# Side-chain swaps in a nanobody against a DUF1858 protein

The target is a DUF1858 domain-containing protein from Bacillota.

Target sequence: MTVTKQSVIGDVLDYNVDTAEFFFAIGMHCLGCPASRGETIEEACAVHGTDADELVAKINEFLAAKAAGKN

Starting nanobody, numbered sequentially along the chain: DVQLQESGGGSVQAGGSLTLSCTASGLIDNTNVMGWYRQAPGKERELIATIFRHLPPIYKDSVQGRFIITRDNTGDNTKSTVTLQMNRLKPEDTAVYYCNTINLISGAETWGQGTRVTVSS

This is the structural model for those sequences.
């Protein structure tokens, strides 16, 4: 999976729950709440005052590393 | 409900070591992040270390390389003990240390009561 700023947080979590740590780092503490689960990455970053492009890059780097590392 | 109990605080001279423990009583799952915070007198509480699932721990820069968070777990995430090994302690590490967990899915948060650490010069 490759995420974009338009990716929905709930879909990202459903793909790989380890991604929850990135959303926690920007200040999100209830990712299963309806308001959070239905947000796009861009929307969440706007609420928390963080750079969405930076977060997307970090998540994609993480997911790429997971795909390359067999487990 | 989850309850957290810290232990292991005390007084030590600068350069010494202490190990803090945090034992969860109640059910946590693998979407809980476990962390240590500290609050020095007159300062805001600060997050110093977290551990989530099997990912590498994350540390605040001021403790990186001196503090080690580990989870005492044999694969059973319904019973969890988290430790903080504190090495090469400095007077500025003097604080009340709090264990914390947040279920990142439900948002349920629990704090321990705190354990006091005093580092003398």

All structures and binding effects described here are predictions from computer models, not measurements.

## Round 1

With p.Phe52Lys, p.Arg53Asn, p.Leu55Tyr and p.Ile105Leu, predicted binding falls far below that of the starting design, our reference. No reliable binding arrangement emerges. The swaps remove the binder's Phe52 ring from target Asp18, Ala20 and Glu21, and its Arg53 salt bridge to Asp18. Either loss could matter, but neither is tested alone.

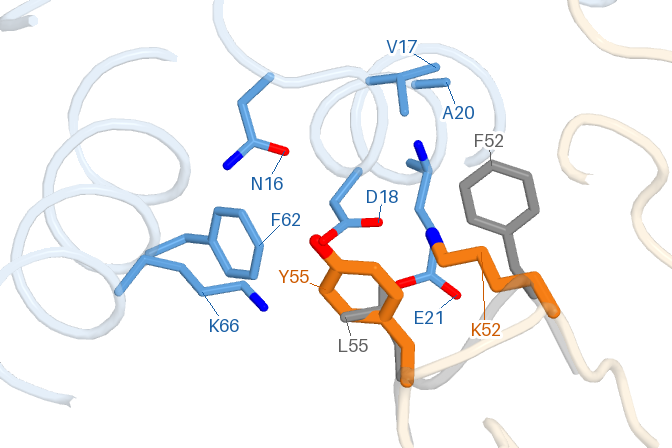
Swaps p.Phe52Lys and p.Leu55Tyr overlaid on the reference pose near target Asp18, Ala20 and Glu21, with old side chains gray, new ones orange and target residues blue. Dashes in these pictures mark polar contacts in a single prediction; the description keeps to bonds found in a majority of the models.

## Round 2

Given p.Thr50Pro, p.Leu55Asn, p.Ile102Phe and p.Leu104Pro, the nanobody is predicted to bind worse. It shifts position, and binder Asn55 hydrogen-bonds to target Glu21 while Phe102 reaches target Phe24. However, Pro50 lets go of Phe24, Pro104 loses target Ala20, and the Arg53 salt bridge breaks. These losses may outweigh the gains.

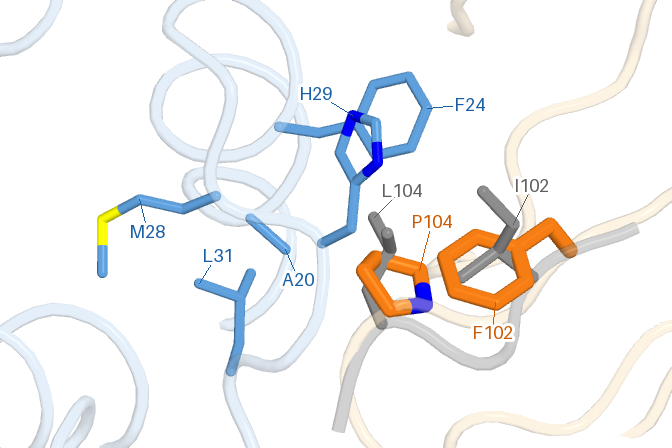
Swaps p.Leu104Pro and p.Ile102Phe beside target Phe24, His29 and Leu31.

## Round 3

Together, p.Arg53Asn, p.Leu55Val, p.Ile105Phe and p.Ser106Thr are a large predicted setback. The variant cannot be placed dependably. Asparagine cannot reproduce the salt bridge to target Asp18, and valine has less reach toward target Phe62, though the cause remains uncertain.

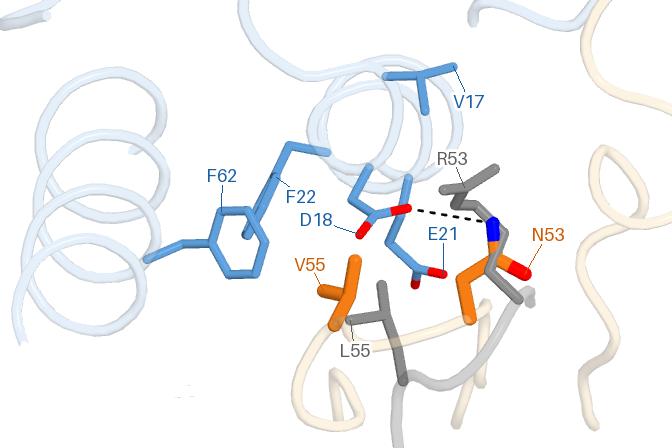
Swaps p.Leu55Val and p.Arg53Asn near target Asp18, Glu21 and Phe62.

## Round 4

When p.Leu55Ala is applied, binding is expected to weaken. In the binder's CDR2 loop, Leu55 rests against target Asp18, Glu21 and Phe62. Alanine keeps the acidic neighbors but no longer reaches the ring. A new backbone hydrogen bond from binder Leu104 to target Gly32 apparently cannot repay the lost hydrophobic contact.

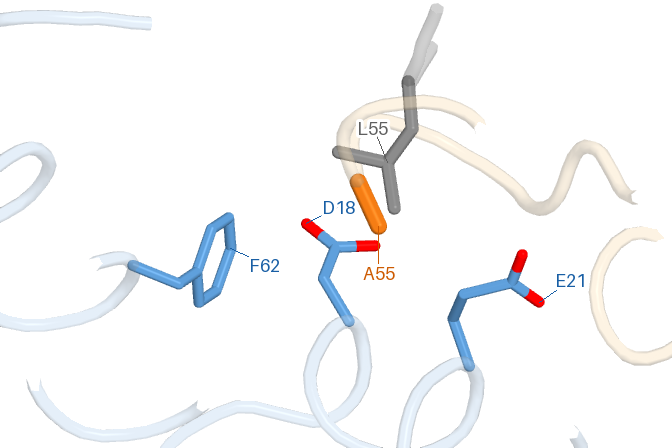
Swap p.Leu55Ala facing target Asp18, Glu21 and Phe62.

## Round 5

Predicted binding by the p.Ile102Glu variant trails the reference badly. Ile102, in the binder's CDR3 loop, lies against target His29, whereas the glutamate variant finds no convincing placement. In this design, the cost of partly burying a charge may be too high.

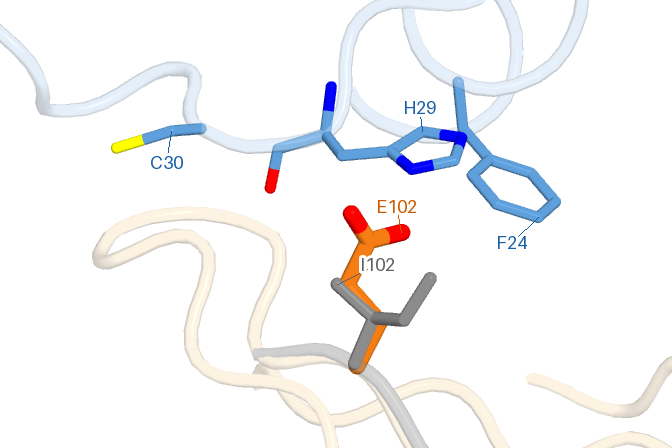
Swap p.Ile102Glu overlaid on the reference pose near target Phe24 and His29.

## Round 6

If the binder receives p.Arg53Gly, p.Leu104Phe, p.Ser106Asp and p.Gly107Glu, it is expected to bind much worse. Its position becomes uncertain. The swaps delete the salt bridge, enlarge the side chain facing target Ala20 and Phe24, and add acids where the binder only grazed target His29 and Cys30. Their effects cannot be separated.

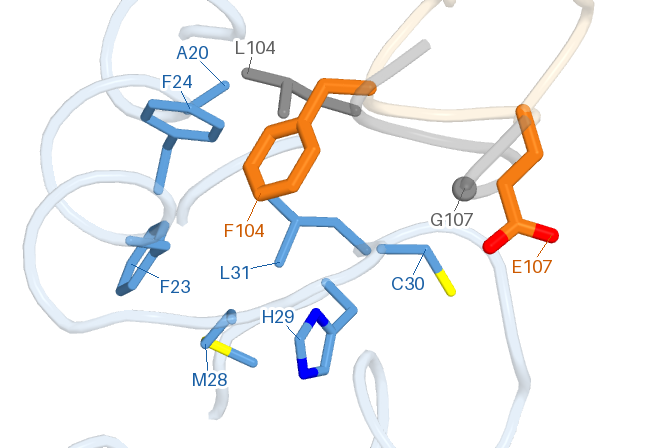
Swaps p.Leu104Phe and p.Gly107Glu near target Phe24, His29 and Cys30.

## Round 7

The combination p.Arg53His, p.Leu55Arg, p.Ile58Phe and p.Leu104Met is a severe setback for modelled binding. No trustworthy complex results. Target Asp18 loses its arginine partner at binder position 53, and a charge replaces the leucine beside target Phe62. Both are plausible but unproven causes.

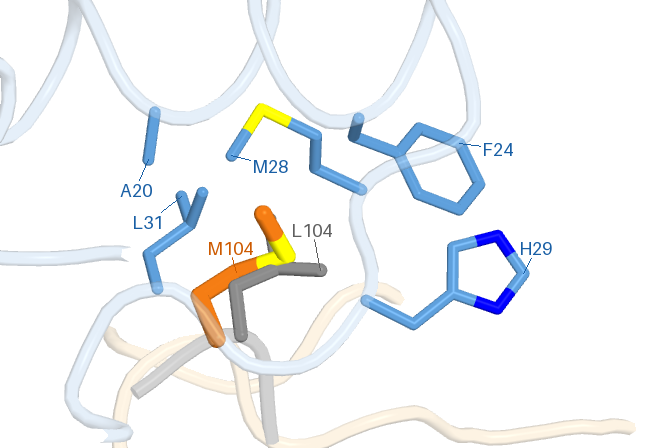
Swap p.Leu104Met overlaid on the reference pose near target Ala20, Phe24 and Leu31.

## Round 8

With p.Thr50Ile, p.Leu55Tyr, p.Ile58Lys and p.Leu104Tyr, the predicted grip weakens. The binder moves: its Tyr55 hydrogen-bonds to target Glu21 and Lys58, its own Lys58 bonds to the backbone of target Ala25, and Tyr104 adds a backbone bond to target Cys30. Meanwhile, Ile50 leaves target Phe24 and the Arg53 salt bridge disappears. New hydrogen bonds alone are evidently a poor guide to the outcome.

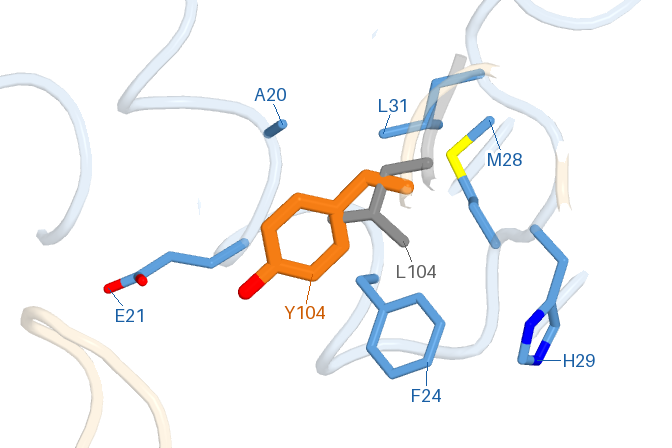
Swap p.Leu104Tyr beside target Ala20, Glu21, Phe24 and Leu31.

## Round 9

Computed binding with p.Phe52His, p.Arg53His, p.Leu55Ile and p.Ile102Glu lags far behind the reference. No stable placement is found. The glutamate was enough to cause this in round 5, so little can be learned about the three swaps facing target Asp18.

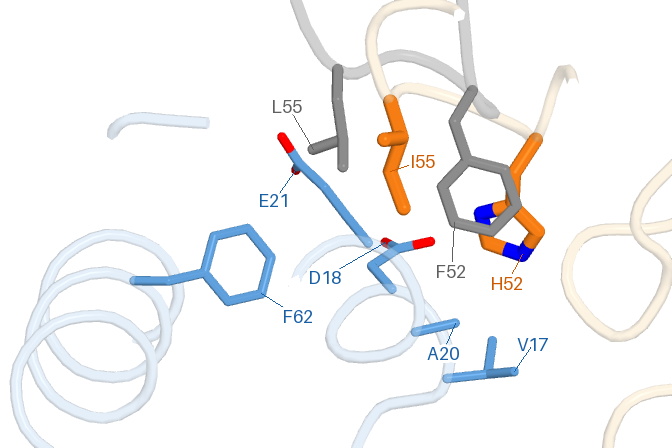
Swaps p.Phe52His and p.Leu55Ile near target Asp18, Ala20 and Glu21.

## Round 10

Given p.His54Tyr, the nanobody is predicted to bind better, and this variant becomes the reference. Binder His54 had no lasting contact. Tyrosine nestles among target Asp18, Glu21, Phe62 and Lys66, hydrogen-bonding to Asp18 and Lys66. The binder shifts, Phe52 leaves target Ala20, and the backbone of binder residues 53 to 55 bonds to Glu21. A larger ring with a polar tip seems to suit this partly greasy, partly charged patch.

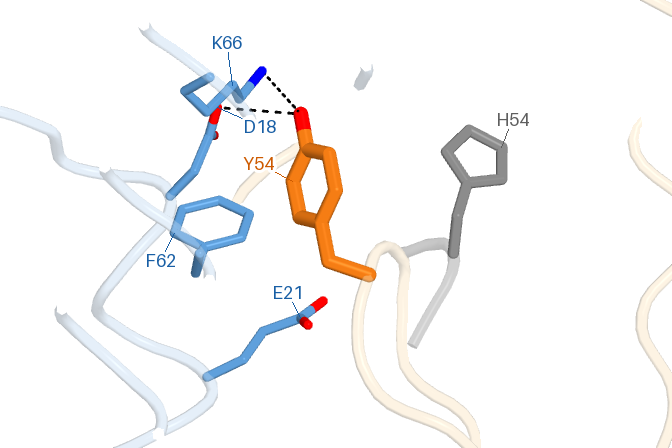
Swap p.His54Tyr among target Asp18, Glu21, Phe62 and Lys66, with the old binder overlaid on the new pose.

## Round 11

Introduced into this binder, p.Tyr54Arg is a major predicted setback. The tyrosine's contacts give way to an unresolved arrangement. Arginine might seem a natural partner for target Asp18 and Glu21, but it offers no aromatic ring to target Phe62 and may be repelled by target Lys66.

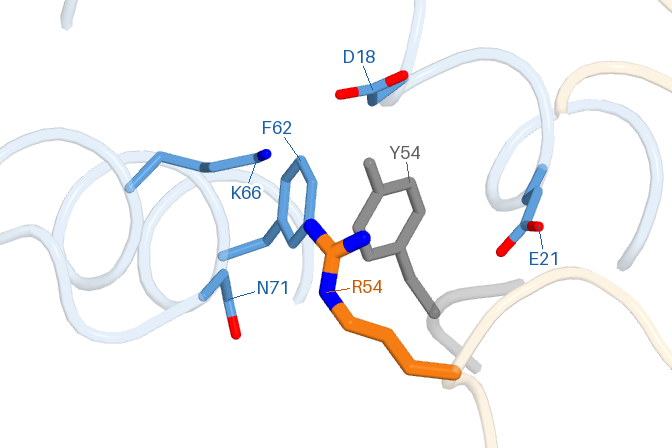
Swap p.Tyr54Arg overlaid on the reference pose near target Asp18, Glu21, Phe62 and Lys66.

## Round 12

When p.Thr31Val, p.Tyr54Trp, p.Ile102Glu and p.Ile105Leu are applied, binding is expected to strengthen, and all four carry forward into the new reference. Binder Trp54 retains the hydrogen bond to target Asp18 and contact with Glu21 and Phe62, but releases Lys66. Val31 and Leu105 both touch target Val17, as their predecessors did.

Binder position 102 trades contact with target Phe24 for a hydrogen bond to target His29. This same glutamate fared badly in round 5, so its effect probably depends on the surrounding design. No single swap can claim the gain.

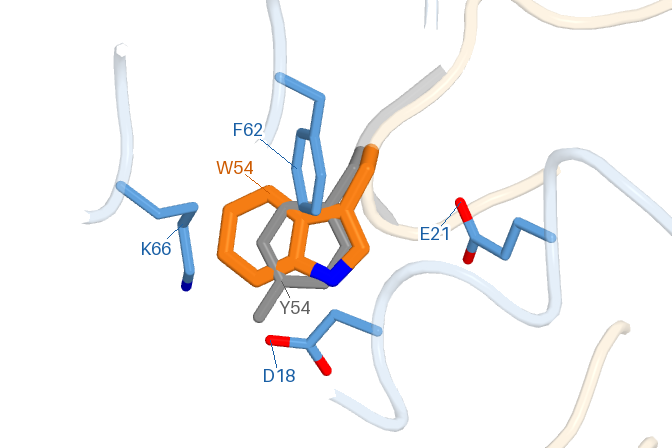
Swap p.Tyr54Trp beside target Asp18, Glu21, Phe62 and Lys66.

## Round 13

Predicted binding by the p.Leu105Val variant falls short of the reference. The binder keeps its backbone hydrogen bonds to target Leu31 and Gly32, but the shorter side chain misses target Val17. That hydrophobic contact therefore appears useful.

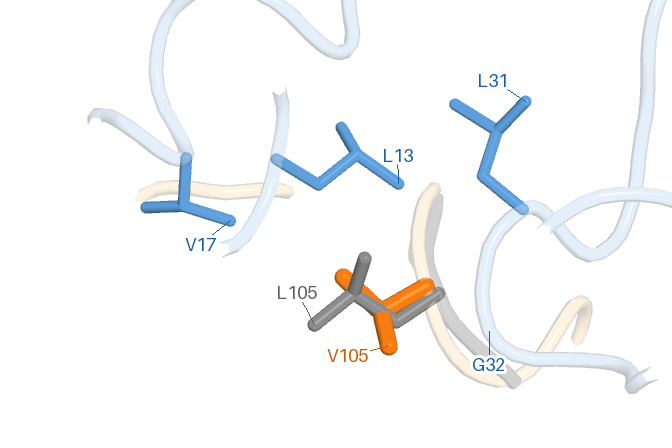
Swap p.Leu105Val near target Val17, Leu31 and Gly32.

## Round 14

If the binder is given p.Leu105Ile, it is predicted to bind about as well, so leucine stays. Isoleucine preserves both the contact with target Val17 and the backbone bonds, while binder Trp54 picks up target Lys66. Reach seems to matter more here than branching.

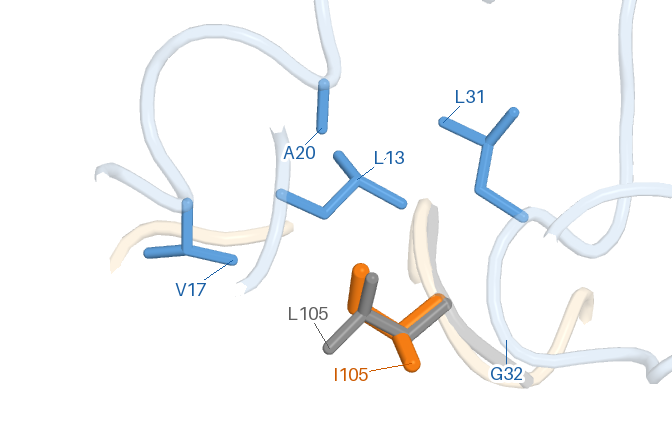
Swap p.Leu105Ile near target Val17, Leu31 and Gly32.

## Round 15

Together, p.Val31Ser, p.Arg53Ser, p.Trp54His and p.Leu55Gly deal predicted binding a heavy blow. The model offers no credible placement. Every swap shrinks a side chain, plausibly stripping cover from target Val17, Glu21, Phe22 and Phe62.

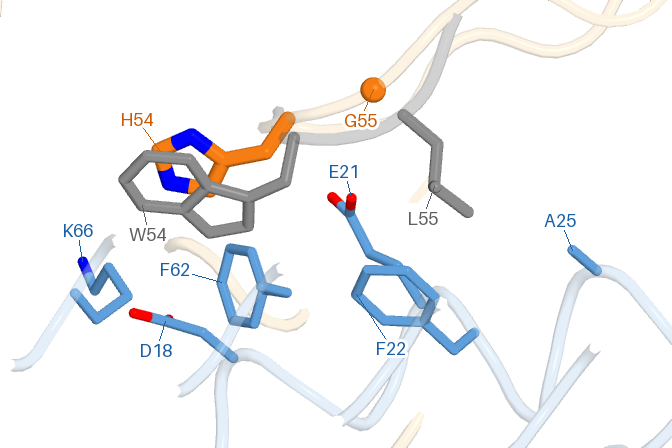
Swaps p.Trp54His and p.Leu55Gly overlaid on the reference pose near target Glu21, Phe22 and Phe62.

## Round 16

With p.Val33Ile, p.Trp54Arg, p.Leu55Ile and p.Leu105Ile, binding is expected to weaken sharply. Binder Arg53 and Arg54 both form salt bridges with target Glu21, and Ile105 adds target Leu13. Yet position 54 abandons target Asp18 and Phe62, the CDR2 backbone bonds to Glu21 vanish, and Val31 leaves target Val17. Round 11 makes the arginine the leading suspect.

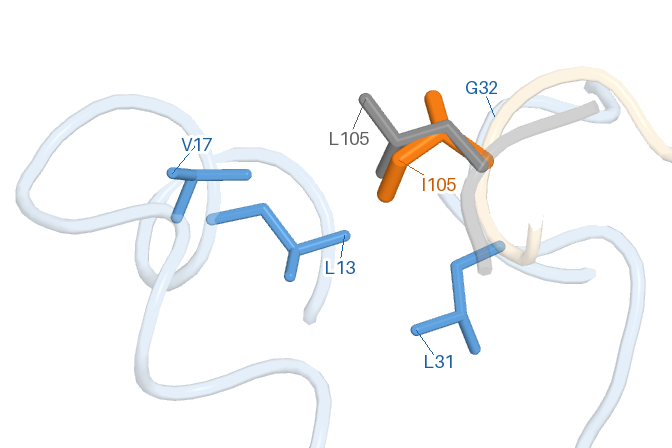
Swap p.Leu105Ile among target Leu13, Val17, Leu31 and Gly32.

## The resulting design

The best design comes from round 12 and is predicted to bind far better than the start, with a confidently modelled interface. Its net swaps are p.Thr31Val, p.His54Trp, p.Ile102Glu and p.Ile105Leu.

Final sequence: DVQLQESGGGSVQAGGSLTLSCTASGLIDNVNVMGWYRQAPGKERELIATIFRWLPPIYKDSVQGRFIITRDNTGDNTKSTVTLQMNRLKPEDTAVYYCNTENLLSGAETWGQGTRVTVSS

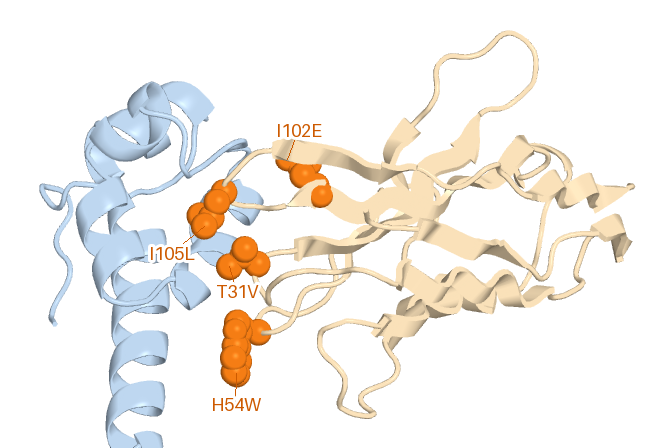
The whole final complex, with the target pale blue, the binder pale orange and the changed side chains as orange spheres.

## What the target wants

The predictions favor a large aromatic residue, tyrosine or tryptophan, at binder position 54, lying against target Glu21 and Phe62 and hydrogen-bonding to Asp18. Around it, the backbone of binder residues 53 to 55 engages Glu21, while Leu55 covers target Phe22.

They also favor hydrophobic cover elsewhere. Binder Val33, Phe52 and Leu104 meet target Phe24, and Val31 and a leucine or isoleucine at 105 meet target Val17. The backbone at 104 and 105 holds target Leu31 and Gly32. Binder Glu102 can pair with target His29, but appears to suit only some backgrounds.

The models argue against arginine at 54, alanine at 55 and valine at 105. Every variant replacing Arg53 also fares much worse, although always alongside other swaps. Despite the target's acidic residues, the predictions favor well-fitted rings and hydrophobic side chains over added positive charge.